Sequence variants of a minibinder against a DUF4406 protein

The target was a DUF4406 domain-containing protein from Eggerthellaceae.

Target sequence: MTRPVLYVSGPVTGMPDDNREAFEAAADELAACGYIVRIPHWDVRPGEKWPAAMRITLMAIIAQADGLAMLDGWERSEGAQLEAHVARSLMMPVKTVSQWAARMPAKRGRKTCK

Starting binder sequence: MKKLTKAEGRALLLELLDLRVETYENVPGGEDLTFSEKENSPAFTKVMNPEMIAMLAAVRRALRQ

The two are predicted to dock like this:
């Protein structure tokens, strides 16, 4: 069975260390739920300018992702909002990290994805 | 739409995305606008109209096969 691919989206620009810790934590949580997870930090080099970074992330989302997983604060991130806009236009599910985690059934009724 | 190879699909996708990103960046007066105002601008809605979205969807379909 093919596992769904989720792309993590959220605030990067201006954040300490490009918010890497939050993206990696979300990726670990969703991977534990059985998703294949990608984050922009694997494709975009530190210091990449916003227009170039957006082209890279939108390419990855459209080519690879089954859904967007939104971090806290994404509503205040212009890049994340544009990513969500494009994804929704393509009928791609856009949900928070916790909403994605809640969709995976617990094996014996008590284990959840975090 | 004509069938695309993966390489052709990737190249077309880059062109289509470059148009969206460039248009979004250059919305007139955009430095004073919210995201909602920019996404609903006449310039941006032209590159996100149903025909342009259909092209993005077709390219996505080609790349995922």
């Amino acid at each position: 069975m093919t596992r769904p691919v989720l792309y993590v989206s959220g605030p990067v620009t201006g954040m300490p260390d490009d918010n890497r810790e939050a993206f990696e934590a979300a990726a670990d949580e969703l991977a534990a739920c059985g998703y294949i997870v990608r984050i922009p930090h694997w494709d975009v080099r530190p210091g990449e300018k916003w227009p170039a970074a957006m082209r890279i992330t939108l390419m990855a989302i459209i080519a690879q992702a089954d859904g967007l997983a939104m971090l806290d604060g994404w509503e205040r991130s212009e890049g994340a909002q544009l990513e969500a806009h494009v994804a929704r236009s393509l009928m791609m599910p856009v949900k928070t990290v916790s909403q994605w985690a809640a969709r995976m059934p617990a094996k014996r009724g008590r284990k959840t994805c975090k | 739409m004509k069938k695309l190879t993966k390489a052709e699909g990737r190249a077309l996708l880059l062109e289509l995305l470059d148009l969206r990103v460039e248009t979004y960046e250059n919305v007139p007066g955009g430095e004073d606008l919210t995201f909602s105002e920019k996404e609903n601008s006449p310039a941006f809605t032209k590159v996100m109209n149903p025909e342009m979205i259909a092209m993005l969807a077709a390219v996505r379909r080609a790349l995922r096969q």

Every structure and binding effect described here was computed rather than measured.

The Arg60Phe mutant looked, in prediction, like a worse binder than the starting design. Arg60, in binder helix 4, had rested against target Ile62 and hydrogen-bonded to the backbone of Ile62 and Ala65. A phenylalanine side chain cannot make those bonds, which may explain the loss, although the mutant could not be reliably placed on the target.

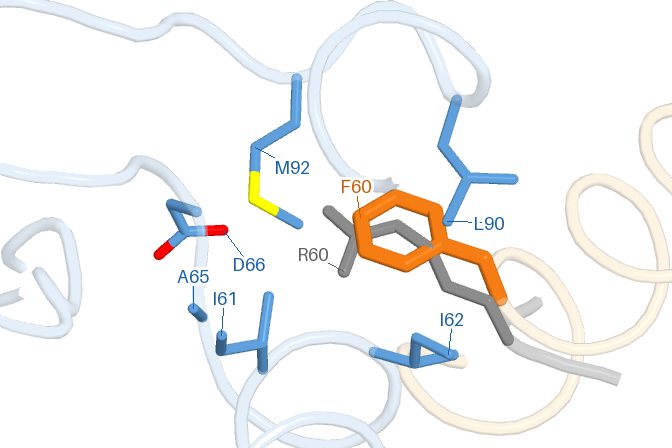
Arg60Phe is shown with the old side chain in gray, the new one in orange and target residues, including Ile62 and Ala65, in blue. In every panel, a dashed line is a polar contact in that particular model; some don't hold up in repeat predictions, and the text doesn't count them.

Under Glu39Leu, the predicted affinity moved sharply upward. In binder helix 2, the glutamate had touched and hydrogen-bonded to target His85. Leucine gave up the bond but packed against both His85 and Leu82, suggesting that this patch preferred a hydrophobic partner to a charged one. This mutant became the running best.

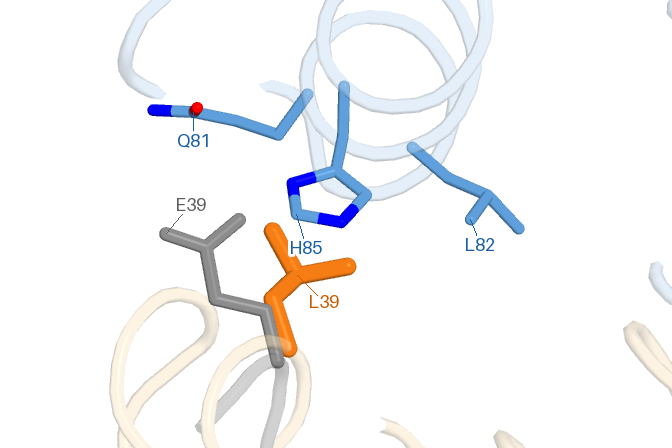
Glu39Leu is shown beside target Gln81, Leu82 and His85.

Leu17Ile pushed modelled binding downward and was dropped. Leu17, in binder helix 1, had contacted target Leu58 and Met59, and isoleucine also reached Arg55 and Ile62. However, binder Val21 lost target Met54 and binder Leu63 lost target Ala63, so the beta-branched side chain may have disturbed the wider fit.

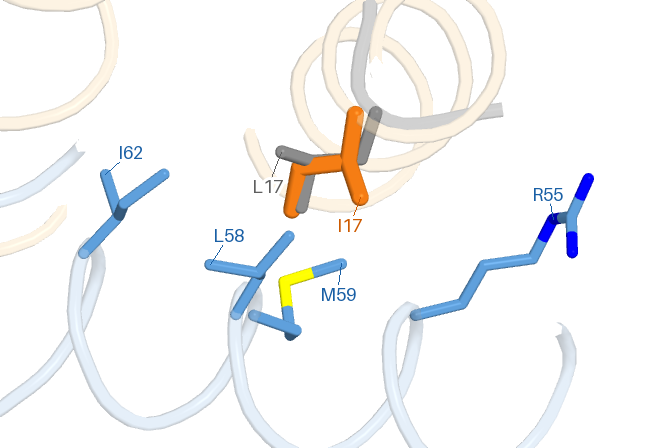
Leu17Ile is shown with target Arg55, Leu58, Met59 and Ile62.

Against the running best, Lys38His with Leu39His was predicted to leave a far poorer binder. In helix 2, Lys38 had formed a salt bridge with target Glu78, while Leu39 had covered target Leu82 and His85. No dependable complex emerged. Histidine, polar and mostly uncharged, probably filled these roles poorly, but the two effects could not be separated.

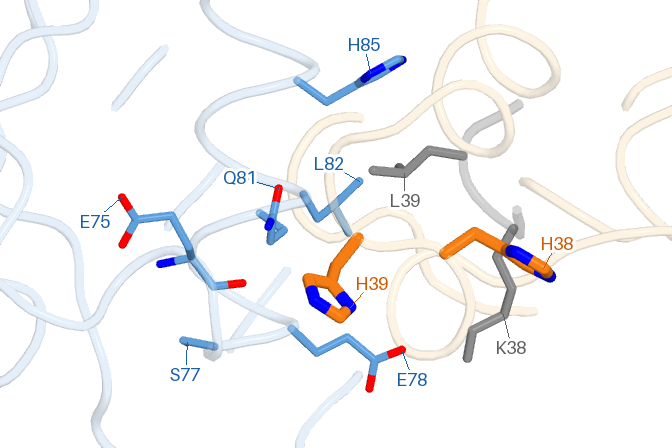
Lys38His and Leu39His are laid onto the earlier design's pose, near target Glu78, Leu82 and His85.

The Tyr24Asn mutant looked like a much worse binder than the running best in the calculations. Tyr24, in binder helix 1, had lain against target Trp50 and Glu78 and hydrogen-bonded to the latter. The mutant's placement was uncertain, but small, polar asparagine probably could not cover the same surface.

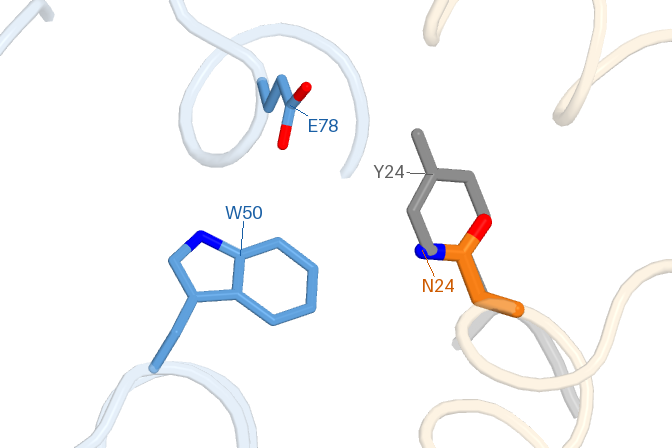
Tyr24Asn is shown beside target Trp50 and Glu78.

Under Leu13Gly and Phe35Pro together, the computed affinity rose. In binder helix 1, Leu13 had packed against target Met59 and Ile62, whereas glycine only grazed Met59. In helix 2, proline kept the phenylalanine's contacts with target Glu78 and Gln81 but lost Ser77. Among other shifts, binder Val21, Tyr24 and Phe44 gained target Trp50, Leu82 and His85, respectively. Smaller residues may have let the binder settle differently, though neither mutation could be credited alone. Both were carried forward.

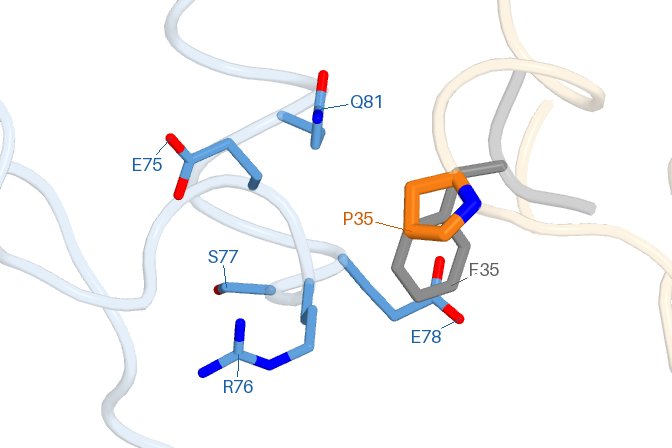
Phe35Pro is shown with target Ser77, Glu78 and Gln81.

Gly13Tyr pushed predicted binding steeply downward. Where glycine had hardly met the target, tyrosine contacted its Arg55, Leu58, Met59 and Ile62 and hydrogen-bonded to its backbone. Yet binder Leu14 and Leu17 both lost target Met59, and Leu17 also lost Ile62. The bulky ring apparently made its contacts at its neighbors' expense.

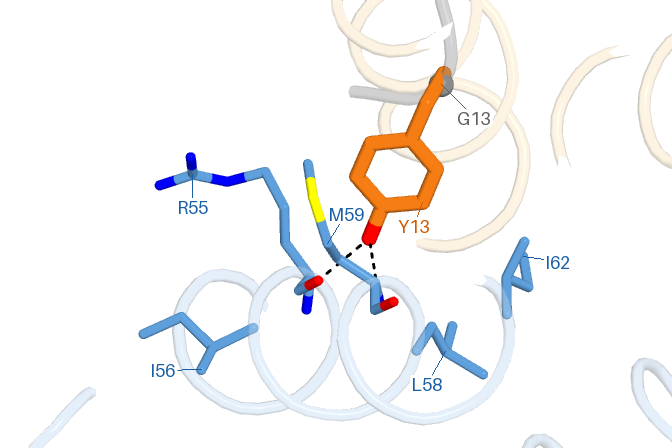
Gly13Tyr is shown with target Arg55, Leu58, Met59 and Ile62.

Compared with the running best, Lys38Glu was expected to give a much poorer binder. The salt bridge to target Glu78 disappeared, and the new glutamate lay against target Trp50 instead. Binder Tyr24 also lost its packing and hydrogen bond with Glu78. Repulsion between the two carboxylates was a likely cause.

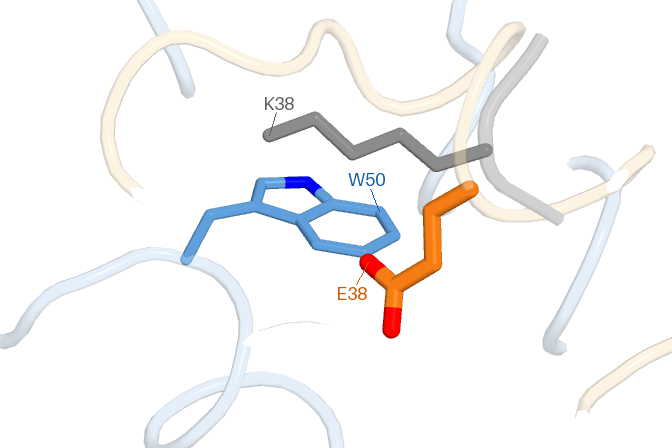
Lys38Glu is shown near target Trp50, with the old binder laid onto the new pose.

The mutant combining Pro35His and Arg60Ile was modelled as a far worse binder than the running best. It yielded no trustworthy bound arrangement. Pro35 had contacted target Glu78 and Gln81, and Arg60 had bonded to the target backbone. Losing those bonds plausibly hurt, as with Arg60Phe, but the histidine's share remained unknown.

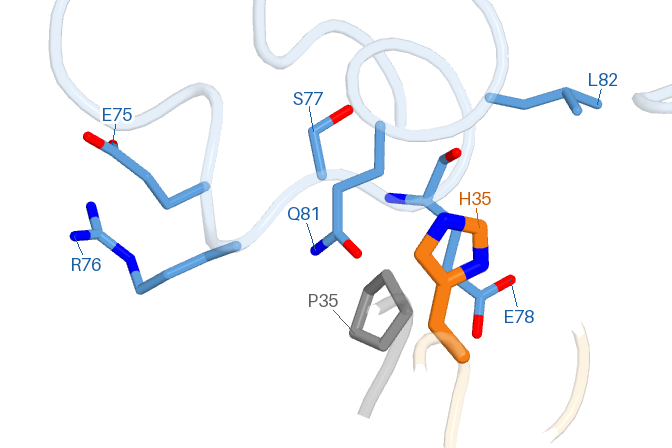
Pro35His is shown with target Ser77, Glu78, Gln81 and Leu82.

With Leu56Trp, the predicted affinity fell a long way. Leu56, in binder helix 4, had only brushed target Ile62 and Leu90. Tryptophan packed against Ile62, but binder Tyr24 and Leu39 both lost target Leu82, and binder Val21 lost target Met54. The large ring may have levered other parts of the binder out of position.

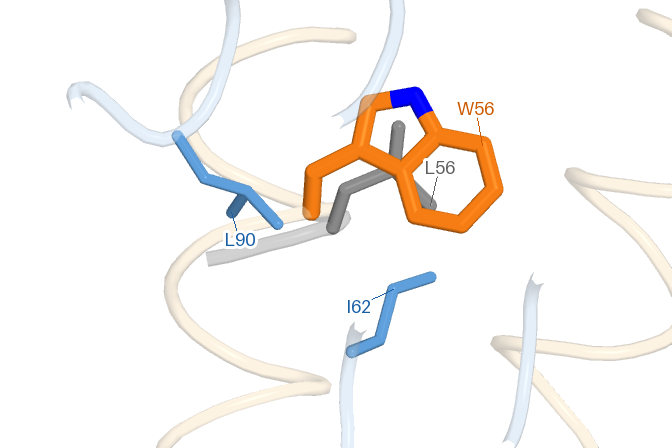
Leu56Trp is shown beside target Ile62 and Leu90.

Ile53Trp drove computed binding downward. Ile53, also in binder helix 4, had sat against target Ser89, which tryptophan scarcely reached. Binder Leu39 again lost target Leu82, suggesting that the extra bulk fitted poorly here too.

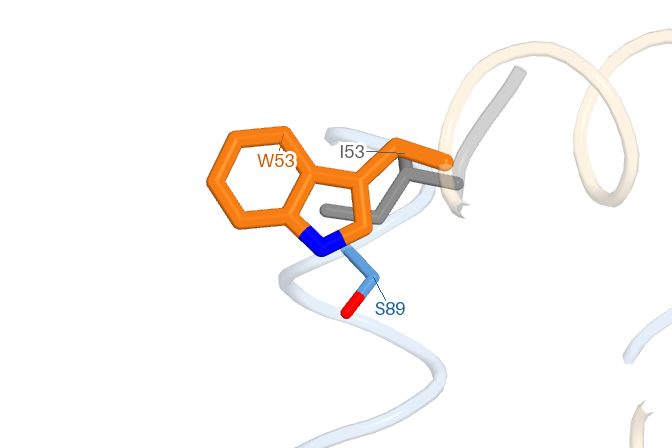
Ile53Trp is shown beside target Ser89.

Against the running best, Arg60Phe with Leu63Ile was predicted to make a far weaker binder. Phe60 touched target Ile62 and Leu90 but lacked arginine's bonds to the backbone. Ile63 kept the leucine's contact with target Ala63 and added Met59. Although binder Arg64 found new backbone partners, Tyr24 lost target Leu82 and Ile53 lost target Ser89. The result fitted a need for Arg60, without isolating the effect of Leu63Ile.

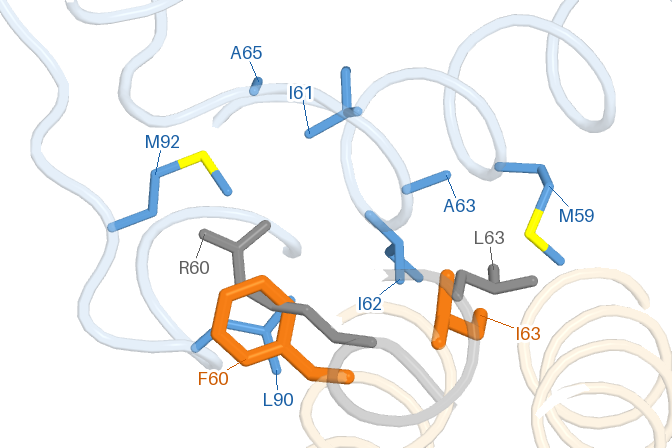
Arg60Phe and Leu63Ile are shown with target Met59, Ile62, Ala63, Ala65 and Leu90.

The mutant carrying Leu14Glu and Leu17Ile looked neither better nor worse than the running best in predicted binding, and was not kept. In helix 1, Glu14 retained the leucine's contact with target Met59, while Ile17 added target Arg55. Binder Glu22 gained a salt bridge to Arg55, and binder Val21 lost target Trp50 and Met54. Gains and losses may have cancelled. Because the background had changed since Leu17Ile was tried alone, this did not establish a rescue by Glu14.

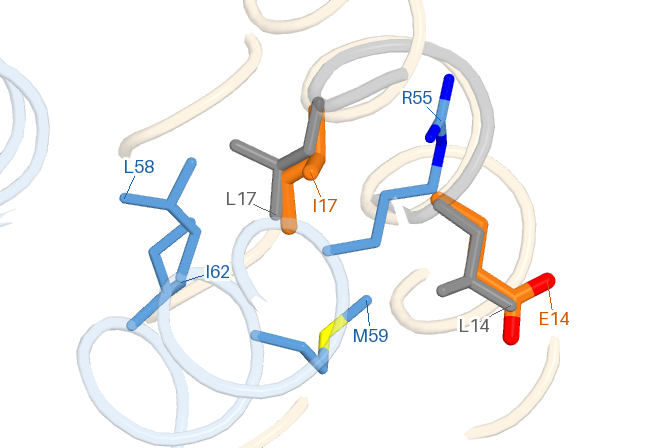
Leu14Glu and Leu17Ile are shown with target Arg55, Leu58, Met59 and Ile62.

Under Arg20Ile, the modelled affinity moved upward. Arg20, in binder helix 1, had made no lasting contact with the target. Isoleucine lightly touched target Leu82, and binder loop residue Met48 gained target Val86. A nonpolar residue may have suited these hydrophobic surroundings, though such modest contacts explained the gain only partly. The mutation joined the running best.

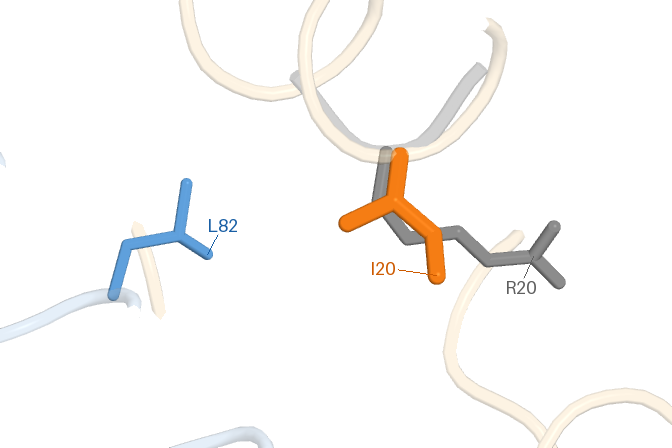
Arg20Ile is shown beside target Leu82.

Pro35Tyr pushed predicted binding essentially nowhere, so proline stayed. Tyrosine kept target Glu78 and Gln81 and added Arg76 and Ser77. Meanwhile, binder Tyr24 and Phe44 lost target Leu82, and Phe44 also lost His85, which perhaps offset the added packing.

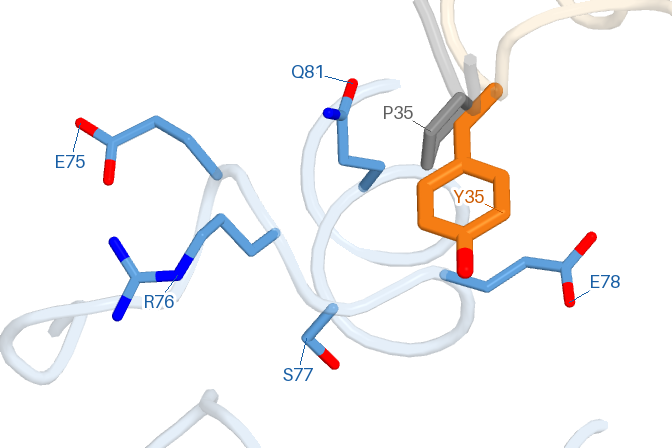
Pro35Tyr is shown with target Arg76, Ser77, Glu78 and Gln81.

Relative to the running best, Tyr24Met was predicted to leave binding about unchanged, and tyrosine was retained. Methionine covered the same target residues, Trp50, Glu78 and Leu82, without the hydrogen bond to Glu78. Set beside the large loss with asparagine, this suggested that hydrophobic reach mattered more here than the hydroxyl group.

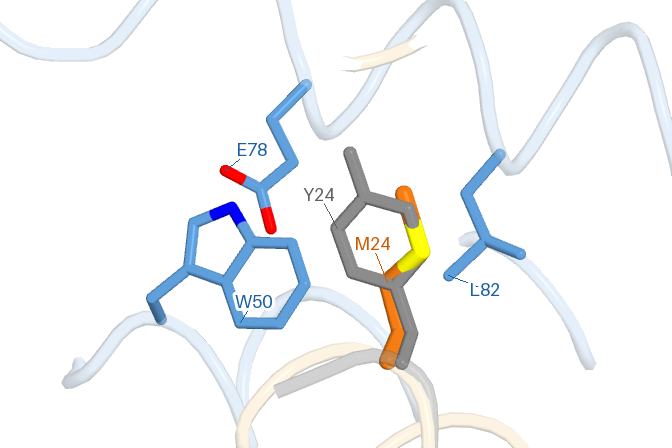
Tyr24Met is shown with target Trp50, Glu78 and Leu82.

The best design overall carried Leu13Gly, Arg20Ile, Phe35Pro and Glu39Leu, and was predicted to bind far better than the start, with a confidently modelled interface.

Final binder sequence: MKKLTKAEGRALGLELLDLIVETYENVPGGEDLTPSEKLNSPAFTKVMNPEMIAMLAAVRRALRQ

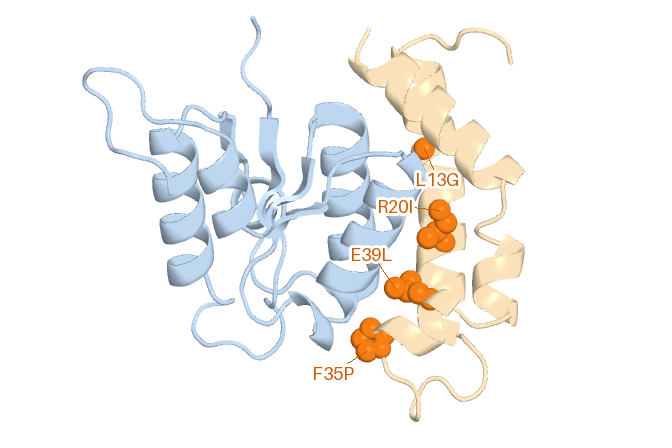
The whole final complex is shown with the target in pale blue, the binder in pale orange and the side chains that differ from the start as orange spheres.

The predictions favored a binder that covered two largely hydrophobic regions of the target. Binder Leu14, Leu17 and Val21 lay along target Pro51, Met54, Leu58, Met59 and Ile62, while binder Leu39, Phe44 and Met48 covered target Leu82, His85 and Val86. Leucine at binder position 39 gave the clearest gain, and isoleucine was preferred to arginine at 20. Position 24 called for a sizeable, mostly nonpolar side chain such as tyrosine or methionine, and position 35 accepted proline or tyrosine.

Around this packing, the predictions favored keeping binder Lys38 opposite target Glu78 and binder Arg60 bonded to the target backbone. Salt bridges from binder Asp18 to target Arg55 and from binder Arg64 to target Asp66 were also present, though never tested by mutation. The changes to avoid were a negative charge at 38, a short polar residue at 24, a hydrophobic replacement at 60, and large aromatic rings at 13, 53 or 56, which came with the loss of established packing elsewhere.